The binder covers a patch of small ribosomal subunit protein bS6 from Nitrospinaceae where a strand of mixed charged and aliphatic residues lies near a helix and its trailing loop. It is a nanobody, followed here through a ranked series of mutants. Nothing is measured: every structure and outcome is a model's prediction.

Target: MRSYQSVLILKPDLDEGNVDQAVEKITALIQKHSGEVLRLEKWGKKRLAYKVKKNKFGYYLNIYHTCGAGEIPALEKEYKLMDVLIKFLVIVLDEKELERAMSRGTESGEEGEESKASDGEGEKEAKKEPVPAAS

Starting nanobody: QVQLQESGGGLVQAGGSLRLSCAASGRTSSIYTMGWFRQAPGKEREFVAAINLYVGKENYADSVKGRFTISRDNAKNTVYLQMNSLKPEDTAVYYCAALAYGGGYDGYDYWGQGTQVTVSS

Backbone model:
């Protein structure tokens, strides 16, 4: 069982509900191939260096996950069948690269009082309040 | 959404052991990874360990490998950090953190309030 980074680019015109549906399907595909999500990051809409399937923008997902031995080719074939995915890249990670990926993080919701050098209830949209925890 | 509550911190002599616990409550079905960070006075918060709640994949910072073990009890929605061979350098506030499917920006999505661990020489 190895660890991987899948960078997935979705069509840019999806609303948040459609992004969440795509995430659910991608998560299920990873699980179907004996993997599990270790960390999922929504990088959001970004301008592409060149058009991909007639799109100037794409919605980026960055997923760190495991996968069953020899299952990556099958997972990639399933990615190719998803109409909402316009491009993807799967990268194998060694232990140090995975540790670096898992180590990134600060408190979300730092907008809590004392930590006014951050943000509030609008940026991570949708739900963020990150947790919103004081949200 | 999800609340995290740490316990098990305290004062211990160098060479000793402690076990930290983090209980998750609320919409716990939405979280897939839990872990621990720590912050010593005057230092940046640093990663300690994480565990995937479904396959149990563990990750550790180099500074704690071989001394700390993360584990899970899914029936109780709880993860543990067994800390052995403690050193004064392990003195810090330890924070539990979790990643959730509905989150997904930078950083971990949920955080506990922290529990103090003090290792005396």
């Amino acid at each position: 069982m190895r660890s991987y980074q899948s960078v997935l680019i979705l069509k840019p015109d999806l609303d948040e509900g459609n992004v969440d549906q795509a995430v659910e399907k991608i998560t299920a595909l990873i699980q179907k191939h004996s993997g599990e999500v270790l960390r999922l990051e929504k990088w959001g809409k970004k301008r592409l260096a060149y058009k991909v399937k007639k799109n100037k923008f794409g919605y980026y997902l960055n997923i760190y996950h495991t996968c069953g031995a020899g299952e990556i080719p099958a997972l990639e074939k399933e990615y190719k069948l998803m109409d909402v995915l316009i491009k993807f890249l799967v990268i194998v990670l060694d232990e140090k690269e995975l540790e670096r990926a898992m180590s990134r993080g600060t408190e979300s919701g730092e907008e809590g009082e004392e930590s006014k050098a951050s943000d509030g209830e609008g940026e991570k949209e949708a739900k963020k309040e990150p947790v919103p925890a004081a949200s | 959404q999800v609340q995290l509550q740490e316990s098990g911190g305290g004062l211990v002599q160098a060479g000793g052991s402690l076990r930290l616990s983090c209980a998750a409550s609320g919409r716990t079905s939405s979280i897939y990874t839990m872990g621990w960070f720590r912050q010593a006075p005057g230092k940046e918060r640093e990663f300690v360990a994480a565990i995937n709640l479904y396959v149990g994949k563990e990750n550790y910072a180099d500074s704690v490998k071989g001394r700390f073990t993360i584990s899970r009890d899914n029936a109780k929605n709880t993860v543990y950090l067994q800390m052995n061979s403690l050193k004064p350098e392990d003195t810090a506030v330890y924070y539990c953190a979790a990643l959730a499917y509905g989150g997904g920006y930078d950083g971990y999505d949920y955080w506990g309030q922290g529990t103090q661990v003090t290792v005396s020489s």

Numbering runs sequentially along each chain. On the strand, binder Y32, T33 and N52 hydrogen-bond to the backbone of target L40, L38 and V37, respectively. On the helix, binder F37, F47 and N59 cover parts of the stretch from target L98 to S103. Each mutant is made from, and compared with, the best design so far, called the incumbent.

The first mutant carries Y54->S and Y105->P, and the predicted verdict is beneficial. In CDR2, serine keeps the tyrosine's contact with target E36 and adds a hydrogen bond to it. In CDR3, proline only grazes target E41 and K42, as tyrosine does. Binder R45 and W111 lose their packing against target E107. The new bond may explain the gain, but neither swap is isolated. Both carry forward.

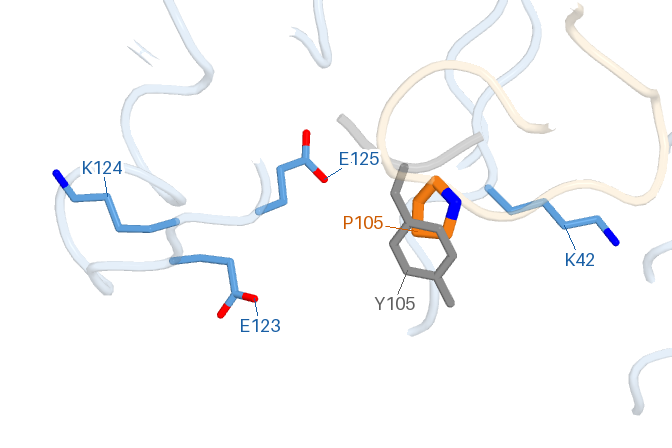
Y105->P with target K42, E123, K124 and E125; the old side chain is gray, the new one orange and the target's residues blue. In every panel, a dashed line is a polar contact in that particular model; the text follows the consensus of the predictions, so the two can differ.

When Y101->I and D109->M are modeled, the complex is greatly destabilized. Binder Y101 rests against target T27 and V37, whereas D109 has no lasting partner. Loss of the aromatic surface is a plausible cause, but the mutant cannot be placed reliably, and either swap could be responsible.

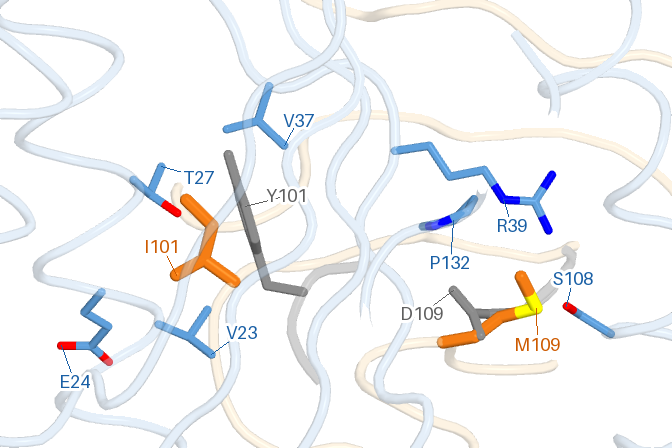
Y101->I and D109->M with target residues including T27, V37 and R39.

By the model's account, Y32->F with D106->G appears to compromise binding severely. Binder Y32 lies along target V37, L38 and R39 and bonds to the L40 backbone, while D106 holds nothing steadily. Phenylalanine lacks the hydroxyl, and glycine may loosen CDR3, but with no dependable bound structure both explanations remain conjecture.

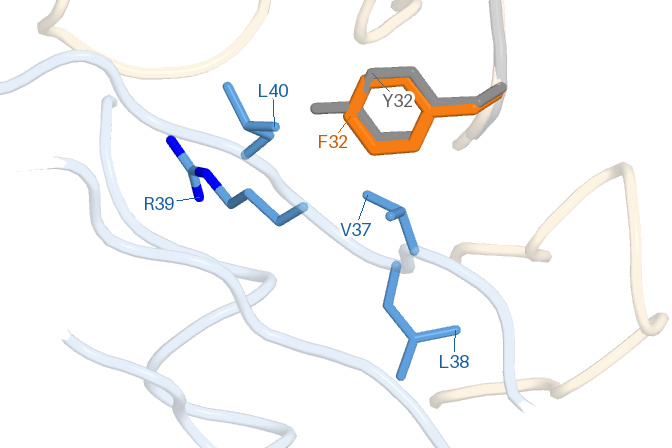
Y32->F laid onto the incumbent's pose, beside target V37, L38, R39 and L40.

Adding D106->R to the binder should make binding tighter. Unlike the unengaged aspartate, arginine brushes target R39, E41, E107 and S108. Binder F37 gains packing against target S103 and G105, and binder Y108 against target R104. Reversing the charge near two glutamates probably helps, although no salt bridge appears. The swap joins the incumbent.

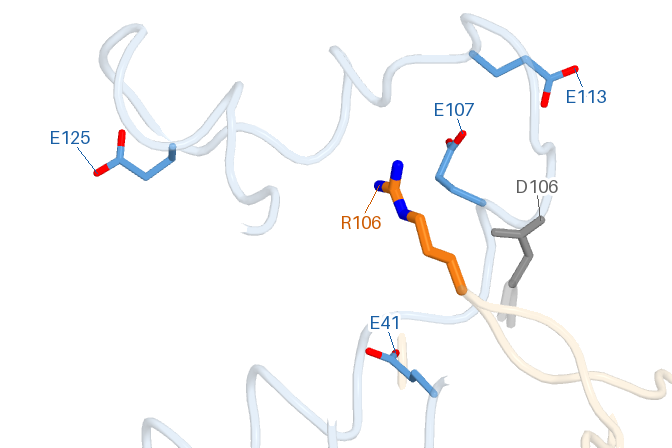
D106->R among target E41, E107, E113 and E125.

Together, L99->D and P105->R lower predicted affinity sharply. In the incumbent, binder L99 leans on target R39, and P105 skims target E41, K42 and W43. Aspartate might seem a natural partner for arginine, but partly burying a carboxylate costs it favorable contact with water. The model finds no convincing arrangement, and this pair cannot apportion the blame.

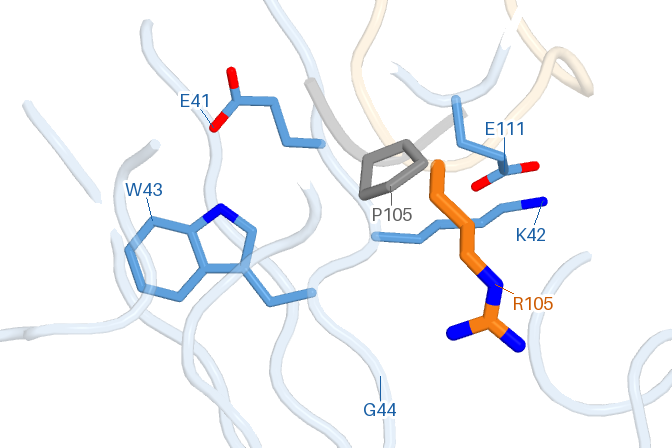
P105->R, from the double mutant, with target E41, K42, W43, G44 and E111.

With P105->R alone in place, predicted binding falls steeply. This swap therefore suffices for a loss like the previous one, leaving the effect of L99->D unknown. Proline's faint contacts do not explain the result, and again no trustworthy complex emerges. A change in loop conformation is one possibility.

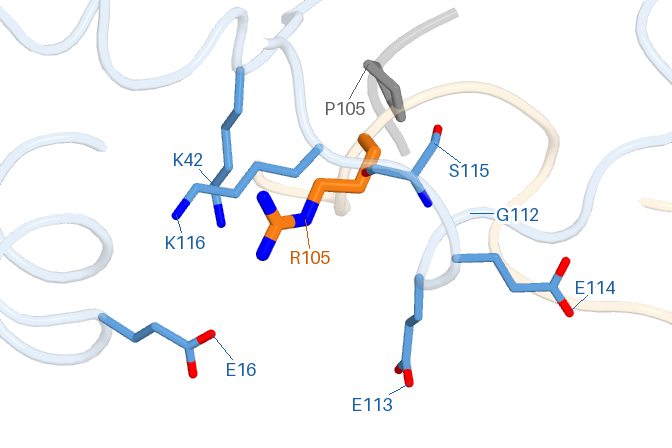
P105->R alone, with target residues including E16, K42, E113 and E114.

For G107->N with Y108->F, the computed verdict is strongly detrimental. Where glycine makes only glancing contacts, asparagine meets target G105 and bonds to the backbone of T106 and E107. Phenylalanine stays against target R104 but loses tyrosine's hydrogen bond to the M102 backbone, and binder F37 parts from target S103. The new bonds apparently cannot repay the missing hydroxyl, the loss of glycine's flexibility, or both.

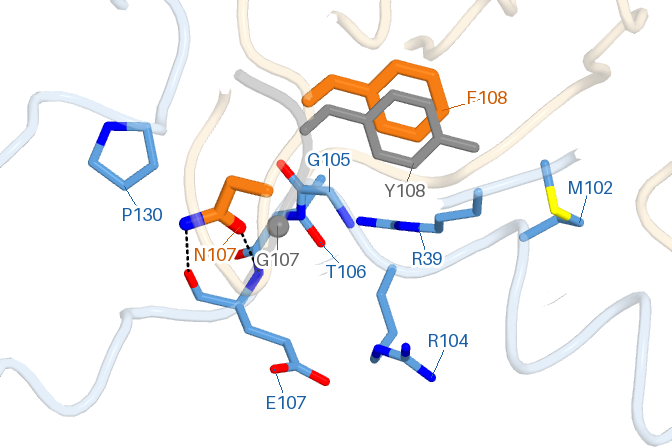
G107->N and Y108->F with target residues including M102 and R104 through E107.

When V55->K and P105->K are modeled, the complex is stabilized. Binder K55 retains valine's packing against target E36, bonds to that residue through its own backbone, and also bonds to the backbone of target S34. Binder N52 gains contact with E36 as S54 lets go of it.

Binder K105 itself only brushes target L40, E41 and E107, but its neighbors engage: G104 pairs backbone to backbone with target K42, and the R106 backbone bonds to target R39. The contacts do not reveal why lysine is accepted here when arginine alone is not, and K55 could be masking a cost. Both swaps pass into the incumbent.

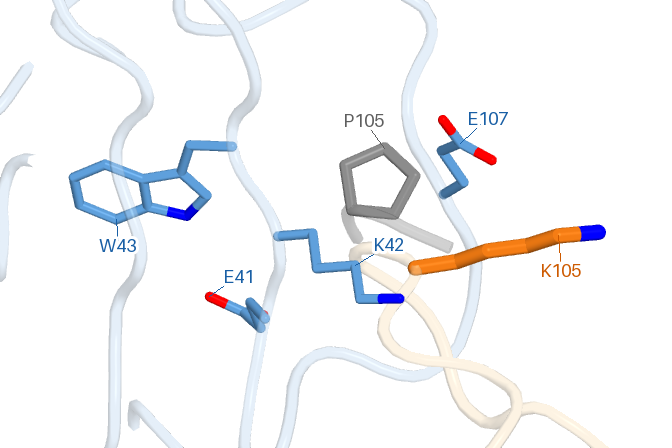
P105->K with target E41, K42, W43 and E107.

In the prediction, L99->Q appears to compromise binding. Glutamine preserves the contact with target R39 and adds a hydrogen bond to the L38 backbone. However, binder N59 loses target L98, binder R106 loses target W43, and the backbone bond to target K42 moves from binder G104 to K105. A nonpolar side chain may seat the loop better, even with one bond fewer.

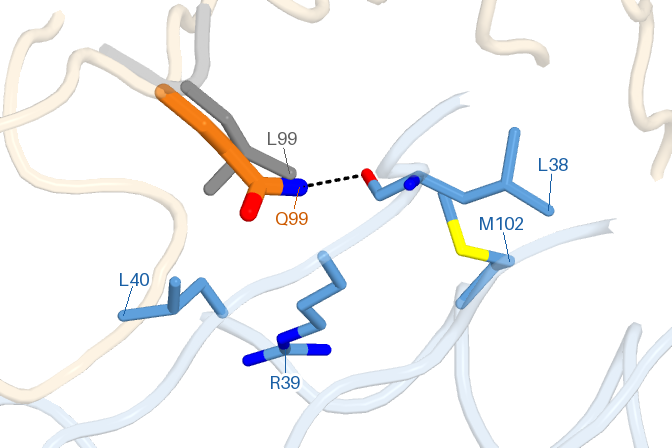
L99->Q with target L38, R39, L40 and M102.

Adding K55->W is expected to make binding much weaker. Lysine lies against target E36 and reaches the S34 backbone, whereas the tryptophan mutant has no credible docked position. A bulky, rigid ring probably fits poorly at a site that accommodates both compact valine and flexible lysine.

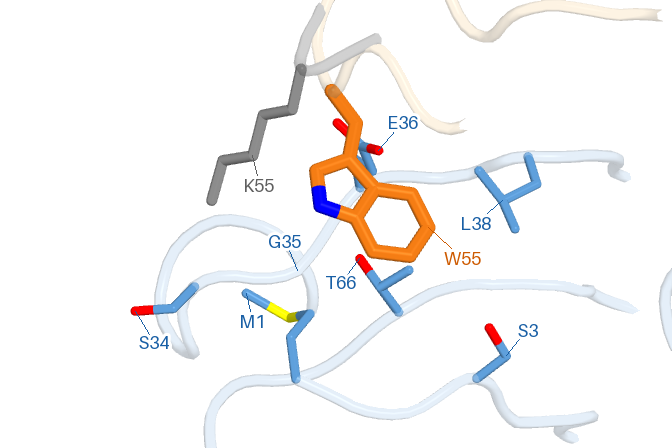
K55->W laid onto the incumbent's pose, near target residues including S34, G35 and E36.

The swap Y108->D lowers predicted affinity drastically. Tyrosine nestles against target R39, R104 and G105 and bonds to the backbones of M102 and G105. Aspartate sustains none of this. Binder F37 also loses target S103 and R104, and binder K65 its salt bridge to target E99. A short acid seemingly cannot replace a ring that links strand, helix and loop.

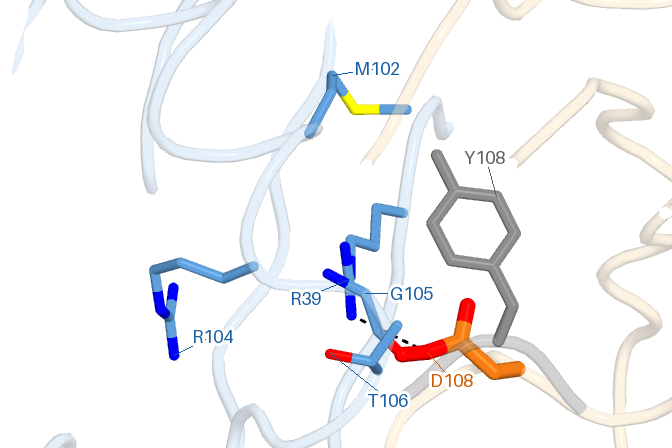
Y108->D with target R39, M102, R104, G105 and T106.

With G104->K in place, predicted binding stays about level. Glycine's backbone bond to target K42 gives way to a passing touch, which suggests that this bond is dispensable. The incumbent keeps its glycine.

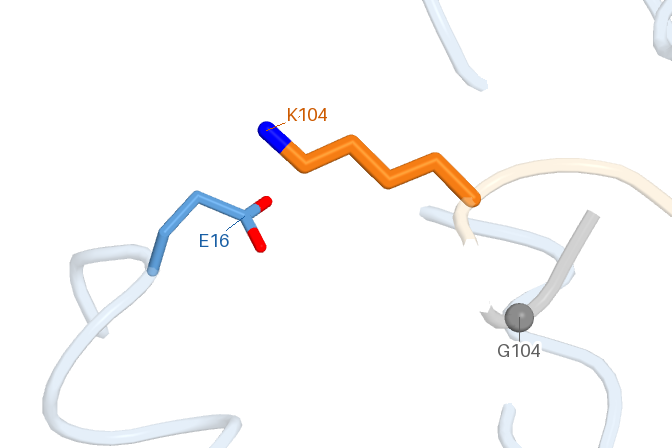
G104->K with target E16, the incumbent laid onto the mutant's pose.

The mutant combining N59->M and L99->T is predicted to be highly detrimental. Methionine keeps asparagine's contacts with target L98 and M102 and adds L38. Threonine gives up leucine's hold on target R39 and scarcely reaches L38. Binder N52 loses target L38, and binder F37 loses target R104 and G105. Methionine may crowd its neighbors, or threonine may leave a gap.

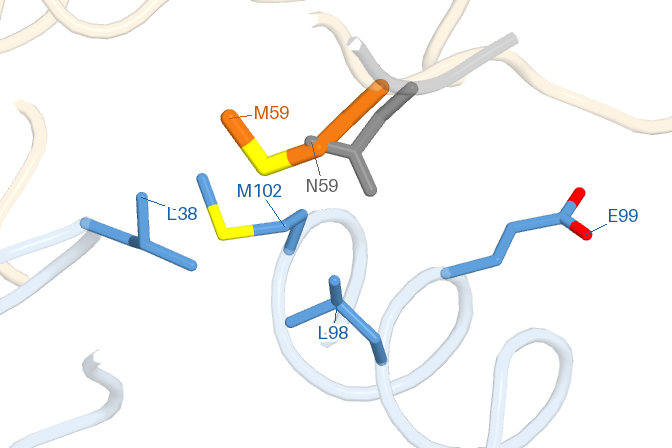
N59->M with target L38, L98, E99 and M102.

When R106->F and Y108->E are modeled, the complex is severely destabilized. The binder shifts on the target. Phenylalanine lies against target K42 in place of arginine's contacts with R39 and W43, while glutamate keeps none of tyrosine's partners. Binder F37 and N52 lose packing too. The resemblance to Y108->D points toward position 108, though R106->F may contribute.

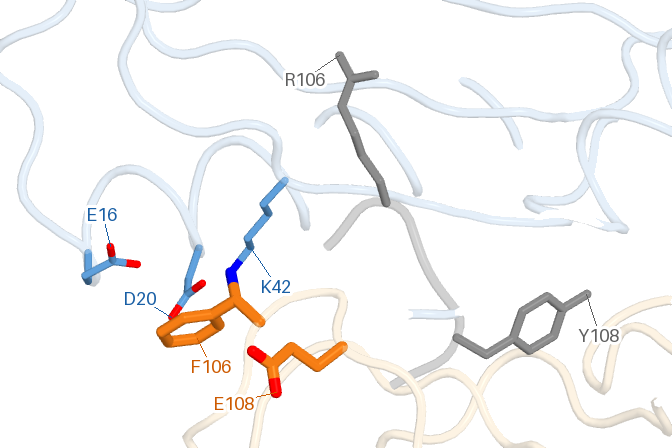
R106->F and Y108->E with target E16, D20 and K42, the incumbent laid onto the mutant's pose.

By computation, K55->H with Y108->F appears to compromise binding heavily. Histidine still touches target E36 but lacks lysine's hydrogen bonds. Phenylalanine retains target R39 and the backbone pairing with G105, yet loses the M102 bond and the packing against R104 and G105. A new bond from binder G103 to target K42 brings no rescue. Both mutants containing Y108->F fare badly, implicating the hydroxyl without isolating it.

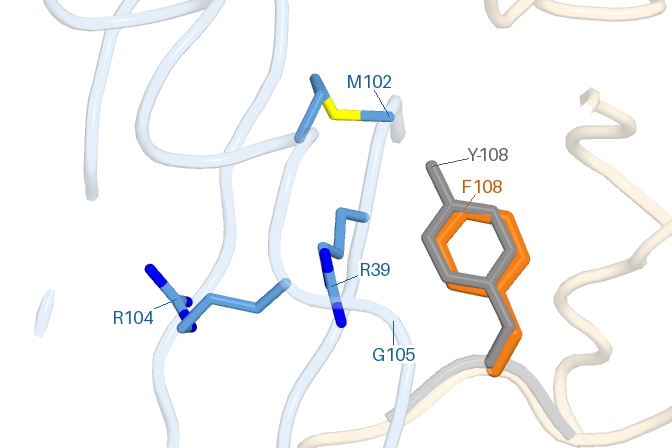
Y108->F with target R39, M102, R104 and G105.

The best design overall is thus the eighth mutant, which differs from the start by Y54->S, V55->K, Y105->K and D106->R. It is predicted to bind far better than the starting nanobody, and its interface is modeled with confidence.

Final nanobody: QVQLQESGGGLVQAGGSLRLSCAASGRTSSIYTMGWFRQAPGKEREFVAAINLSKGKENYADSVKGRFTISRDNAKNTVYLQMNSLKPEDTAVYYCAALAYGGGKRGYDYWGQGTQVTVSS

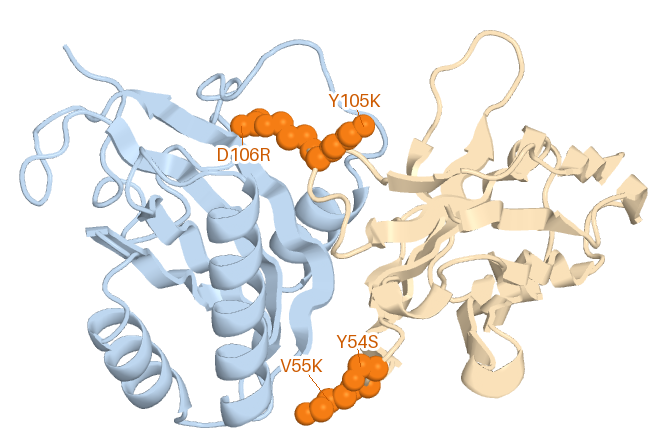
The final complex, with the target pale blue, the binder pale orange and the side chains that differ from the start as orange spheres.

The predictions favor a binder that hydrogen-bonds to this target's exposed backbone while covering the adjacent side chains. Along the strand, binder Y32, T33 and N52 supply the bonds, and leucine at 99 meets target R39. Binder F37, F47, N59 and W111 cover the helix and its loop, K65 pairs with target E99, and Y101 rests on target T27. Between strand and helix, tyrosine is preferred at binder position 108, probably for both its ring and its hydroxyl.

Near the target's glutamates, the predictions favor arginine over aspartate at binder position 106, and lysines at 55 and 105 as a pair. Positive charge is no general remedy, since lysine at 104 changes little and arginine at 105 is strongly disfavored. They also argue against tryptophan at 55, an acid at 108 and polar replacements at 99, where only glutamine is tested alone. Replacing Y32 or Y101 looks risky, although that evidence comes solely from double swaps.